# Binding a Chloroflexota histidine kinase domain

The target was a signal transduction histidine kinase dimerisation/phosphoacceptor domain-containing protein from Chloroflexota.

Target sequence: MEALRQAFEAIIAACDTLLKSSLTEQQQGDVLAMRQAVQDISKHVDSAAAQLPKPPTNLVATVRSPLTILIGYAEVLLDRTTLDDTQRHHVATILREARPLLSQIENAFGLDQDRTEPLA

Starting minibinder: SNSYSKKEVKEISAPFMKIVFEALDLLREGAKAGISKKEYKQLLFTALEFHSALLKFKKNPGDKGKQNELLEKMAEAIKKFDKLHDKVMAAN

Predicted structure:
Amino acid sequence: MEALRQAFEAIIAACDTLLKSSLTEQQQGDVLAMRQAVQDISKHVDSAAAQLPKPPTNLVATVRSPLTILIGYAEVLLDRTTLDDTQRHHVATILREARPLLSQIENAFGLDQDRTEPLA
Amino acid sequence: SNSYSKKEVKEISAPFMKIVFEALDLLREGAKAGISKKEYKQLLFTALEFHSALLKFKKNPGDKGKQNELLEKMAEAIKKFDKLHDKVMAAN
Repeated sequence: MEALRQAFEAIIAACDTLLKSSLTEQQQGDVLAMRQAVQDISKHVDSAAAQLPKPPTNLVATVRSPLTILIGYAEVLLDRTTLDDTQRHHVATILREARPLLSQIENAFGLDQDRTEPLA
Repeated sequence: SNSYSKKEVKEISAPFMKIVFEALDLLREGAKAGISKKEYKQLLFTALEFHSALLKFKKNPGDKGKQNELLEKMAEAIKKFDKLHDKVMAAN
């Protein structure tokens, strides 16, 4: 739980620092979308923590889409826009913290799924 | 052009946004679905253009330009995901 809170705080802080920098209108929208996505994940995690020792079994499914949005916009910023070195560092921080989040959530709530392959 | 109200645009776009991102979740393991990582990334970026257009629409729902952009990006996302769905079903 503490590691999750630190990750959420690091991502939000990087978003807020980016928002204080010189961004194009499109980049600003992308960063706001990332900040909203991580706030949504954090809200779901906080709700699940309040339900311990029996967390909701659908937590992983619930956070999957906002996590895709978070990582996706960070990749758009790196791949499809021009960032200075400081901005690029903050986007890289967001990616470094976001990529292990799903596994970290699974581990924190004991929700490790065997194989999650789609059923036909 | 479109004749929909802002309420109708919101009601049309929200279900398709959910469908598009659910499809992305299924395709994340694209090696089994017959798509490359590059193809997955192209789909992801198309879905994010749709998502970005939805966010812009929500900030100014009365703006016909924002409504039209949202409907365009929605149609582009649906078309690409339908084409890929057909490819995946044909490969199975």

All structures and binding effects described here were computed by a prediction model, not measured in a laboratory.

## Helix 2 and its helical partners

The first variant, F45D, replaced a phenylalanine on the binder's helix 2 that lay against target residues E75, V76, D79 and R80. The prediction was a probable impairment, so the starting design remained the current lead. The aspartate formed a salt bridge with R80, but the ring's packing was gone and the pose shifted. Binder S52 and K56 lost their hydrogen bonds to target Q26, while binder L24 gained packing on T68 and D25 an ion pair with R64. The new charge pairs apparently could not replace a broad nonpolar contact.

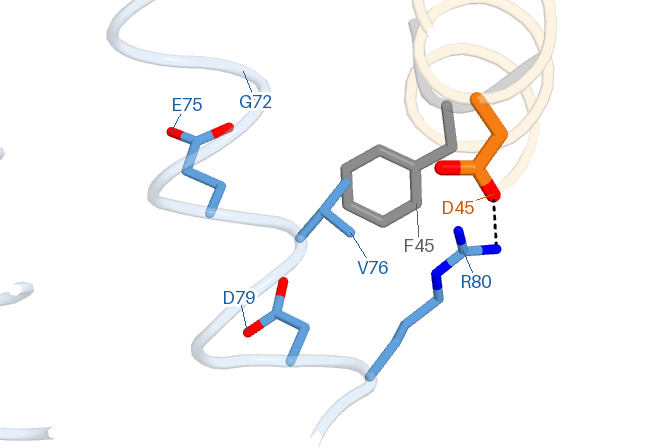
F45D near target E75, V76, D79 and R80, with the old side chain gray, the new one orange and target residues blue. Each close-up shows one of several predicted models, with close polar atoms joined by dashes; the text counts only contacts that most of the models share.

H51F changed a helix 2 histidine that packed on target I69 and Y73 and hydrogen-bonded to Y73. The modelled verdict was strongly destabilizing for binding. No reliable pose emerged. Phenylalanine keeps a flat ring but lacks the ring nitrogens, which suggested that the hydrogen bond mattered.

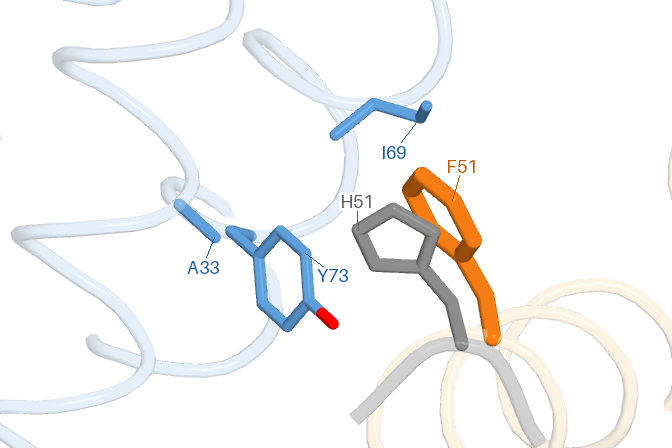
H51F laid onto the earlier design's pose, beside target A33, I69 and Y73.

Farther along the helix, L55I altered a leucine that only grazed target A33. Predicted binding moved neither up nor down, and the change was not kept. Isoleucine made the same marginal contact, so the branching of the side chain seemed to matter little.

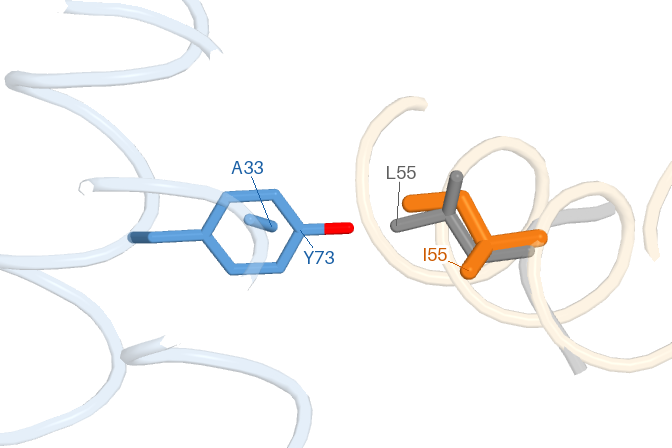
L55I with target A33 and Y73.

Q42L replaced a helix 2 glutamine that had no persistent contact with the target. Its computed effect was neutral, and it too was left behind. Leucine found no partner either, so the added hydrophobic surface probably had nothing to settle against.

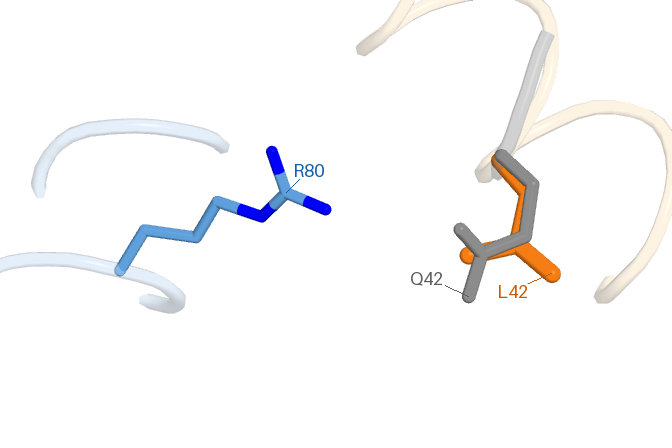
Q42L with target R80.

## Helix 1 and a loop

D25E lengthened an acidic side chain on the binder's helix 1 that rested against target R64. The prediction was a probable wash, leaving the current lead in place. Glutamate kept that packing and added a hydrogen bond to target T68. The bond may have gained little over hydrogen bonding to water.

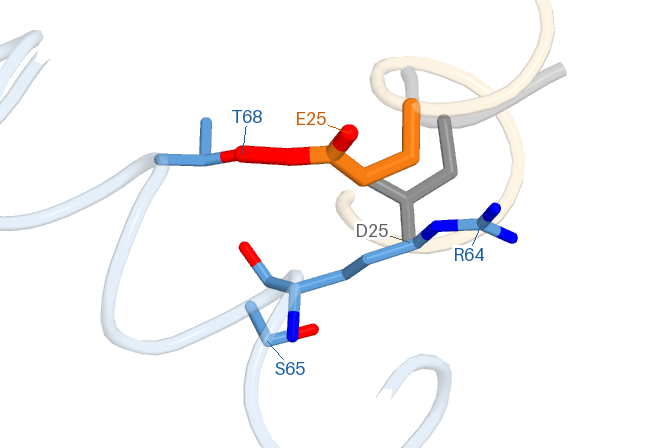
D25E with target R64, S65 and T68.

P61A changed a loop proline that made no lasting contact with the target. The model judged it stabilizing for binding, and this variant became the current lead. Alanine did not engage the target either, and a backbone hydrogen bond between binder L48 and target Y73 disappeared. The contacts did not explain the gain, although removing proline's backbone constraint might have helped the loop accommodate the bound helices.

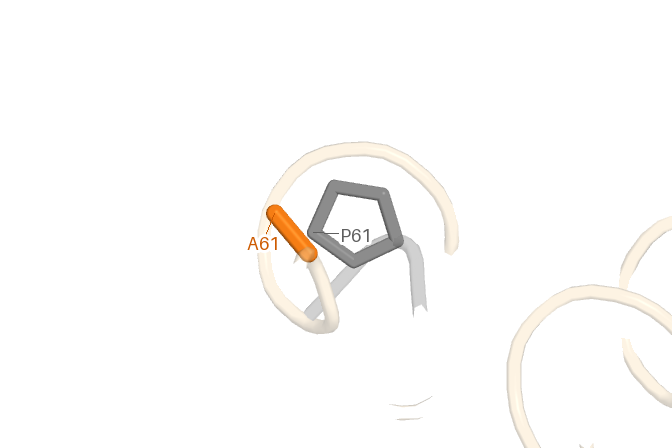
P61A, with no target residue close enough to be drawn.

On that background, L24E put a charge in place of a helix 1 leucine that brushed target T68. Per the model, binding moved sharply downward. Glutamate packed on R64 and T68 and hydrogen-bonded to S65, including its backbone, while target I69 exchanged its contact with binder H51 for one with F16. The cost of partly burying a carboxylate may have outweighed the new bonds.

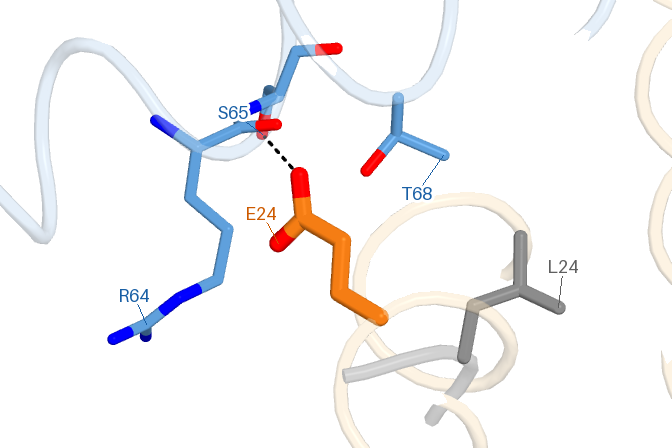
L24E with target R64, S65 and T68.

R28D reversed the charge of a helix 1 arginine that sat close to the target's similarly positive R64. The predicted effect was favorable, and the new current lead carried both P61A and R28D. The aspartate formed a salt bridge with R64, although binder H51 no longer packed on I69. Turning repulsion into attraction was the likely source of the gain.

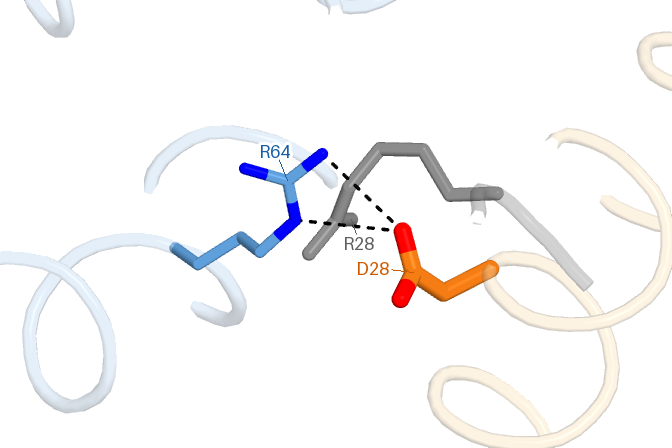
R28D with target R64, the old binder laid onto the new pose.

L27E made the neighboring leucine acidic, at a position that had only lightly touched target T68. The forecast for binding was a probable severe impairment. Glutamate held no stable target contact. Binder F21 lost its packing on S65, and binder L24 moved from I69 toward R64 and T68. The leucine may have supported the placement of helix 1 in a way that a charged group could not.

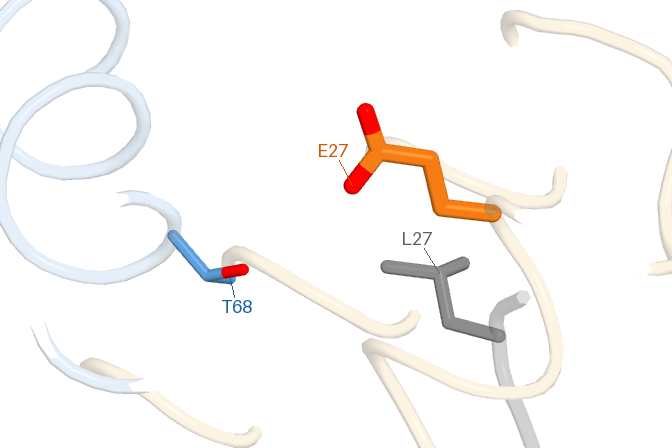
L27E with target T68, the old binder laid onto the new pose.

## The central face and its margins

F45H put a smaller, more polar ring in place of the phenylalanine spanning target E75, V76, D79 and R80. The computed verdict was destabilizing for binding. Histidine retained only the packing on V76, though binder L48 regained its backbone hydrogen bond to Y73. Aromatic character alone did not appear sufficient to cover this patch.

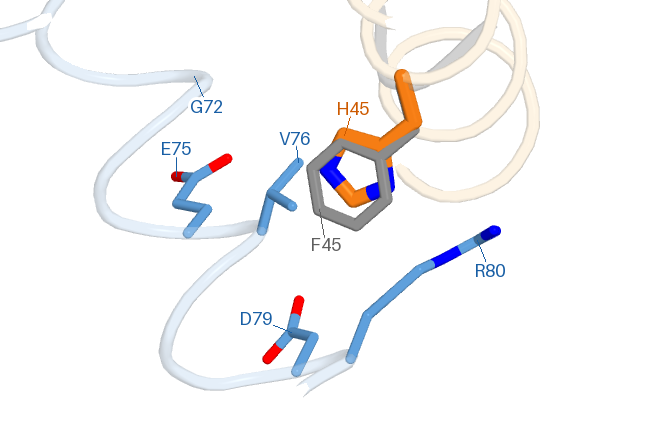
F45H with target E75, V76, D79 and R80.

K7E reversed a charge early in helix 1, where the lysine had no regular partner on the target. Modelled binding stayed level with the current lead, and the change was not adopted. Glutamate also remained unpaired, presumably too distant for its charge to matter.

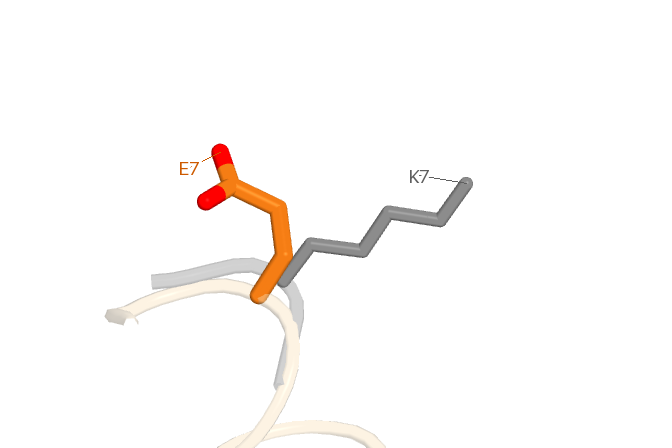
K7E, with no target residue near enough to appear.

H51K replaced the histidine that, in the current lead, both packed against and hydrogen-bonded to target Y73. The predicted effect was highly detrimental. The model could not place this binder with confidence. Lysine can donate hydrogen bonds, but its flexible, charged chain probably could not reproduce the ring's fit.

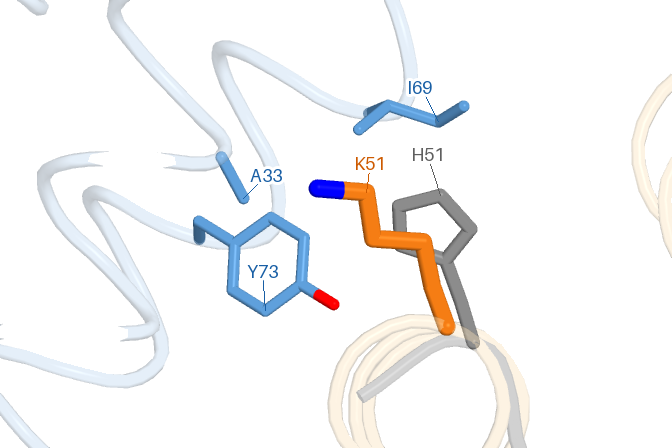
H51K laid onto the earlier design's pose, beside target A33, I69 and Y73.

K41V removed a helix 2 lysine that formed a salt bridge with target D79. The model indicated a probable impairment. Valine made no consistent target contact, and although binder H51 packed on I69 again, that apparently did not offset the missing ion pair.

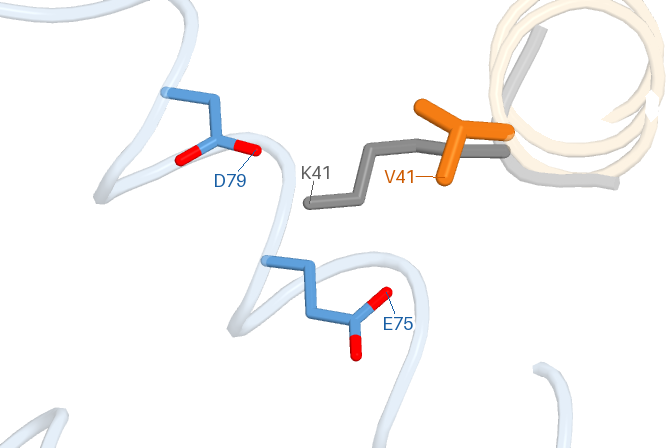
K41V with target E75 and D79.

K56E reversed the charge of a helix 2 lysine that hydrogen-bonded to target Q26. The modelled verdict was neutral for binding, so the current lead stood. Glutamate lost the bond and found no replacement, suggesting that this peripheral interaction contributed little.

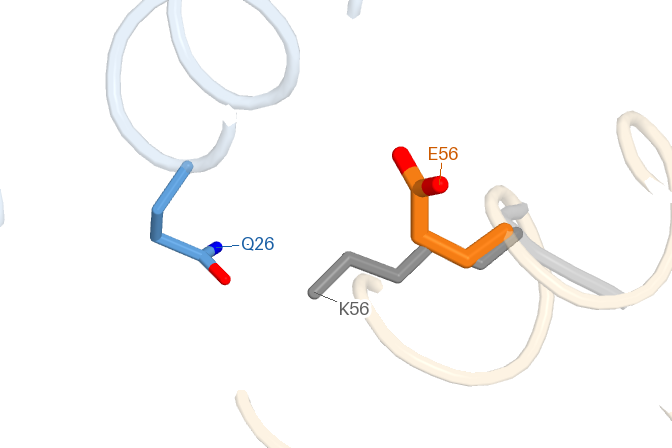
K56E with target Q26.

H51L substituted an aliphatic side chain for the histidine that rested on and bonded to target Y73. Predicted binding fell steeply. Again there was no dependable pose to inspect. Taken with the phenylalanine and lysine variants, this suggested that the site needed a compact ring and hydrogen bonding together.

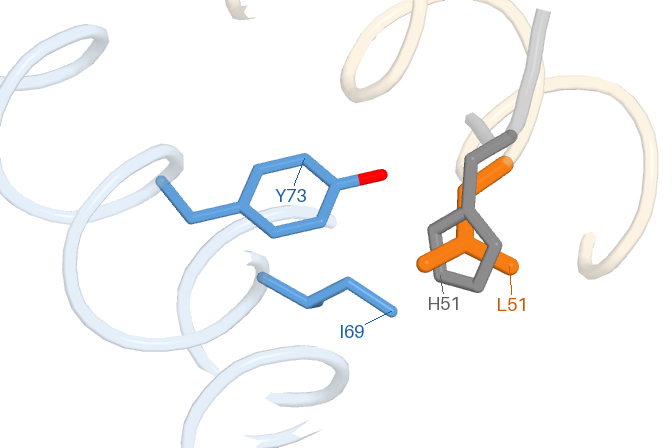
H51L laid onto the earlier design's pose, beside target I69 and Y73.

F45L kept a hydrophobic residue where phenylalanine covered target E75, V76, D79 and R80, but removed the ring. The computed effect on binding was detrimental. Leucine packed only on R80, and binder K41 lost its salt bridge to D79, while binder L44 gained contact with T68. Like aspartate and histidine, leucine seemed unable to match phenylalanine's broad nonpolar face.

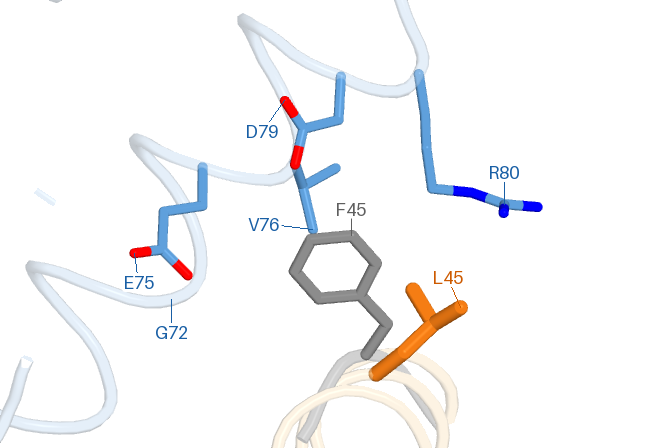
F45L with target E75, V76, D79 and R80.

## What the target wants from a binder

The best design overall carried P61A and R28D. It was predicted to bind far better than the starting design, with a confidently modelled interface.

Final sequence: SNSYSKKEVKEISAPFMKIVFEALDLLDEGAKAGISKKEYKQLLFTALEFHSALLKFKKNAGDKGKQNELLEKMAEAIKKFDKLHDKVMAAN

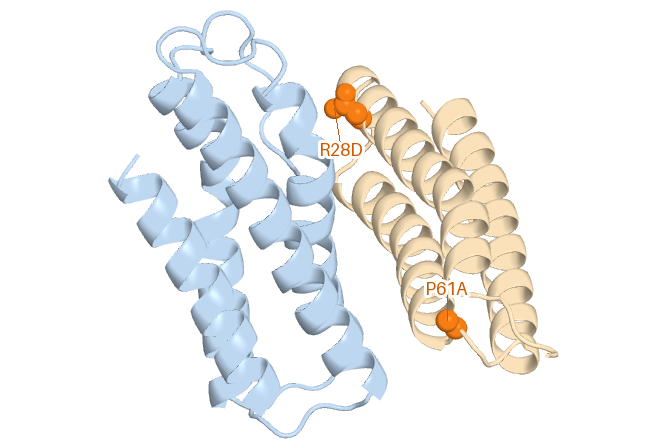
The whole final complex, with the target pale blue, the binder pale orange and the side chains that differ from the start as orange spheres.

The predictions favored a helix 2 face built around histidine at binder position 51, packed and hydrogen-bonded against target Y73, and phenylalanine at 45, spread over E75, V76, D79 and R80. A positive side chain at 41, paired with target D79, also helped. Binder L44 lay on G72, L48 lay on I69, G72 and Y73, and S52 hydrogen-bonded to Q26 and Y73, but these positions were never varied.

On helix 1, the model preferred an acidic residue at 28 facing target R64, and leucine over glutamate at 24 and 27. In the final complex, binder L24 packed on S65 and I69, with the untested F21 also against S65. Alanine was favored over proline at loop position 61, for reasons the contacts did not reveal. Positions 7, 25, 42, 55 and 56 tolerated the single change tried at each.

The predictions argued against a positive charge facing R64, an acidic side chain at 24 or 27, removal of the K41 ion pair, and every replacement tried for F45 or H51. Extra polar contacts did not improve modelled binding when they came at the cost of a well-placed nonpolar side chain.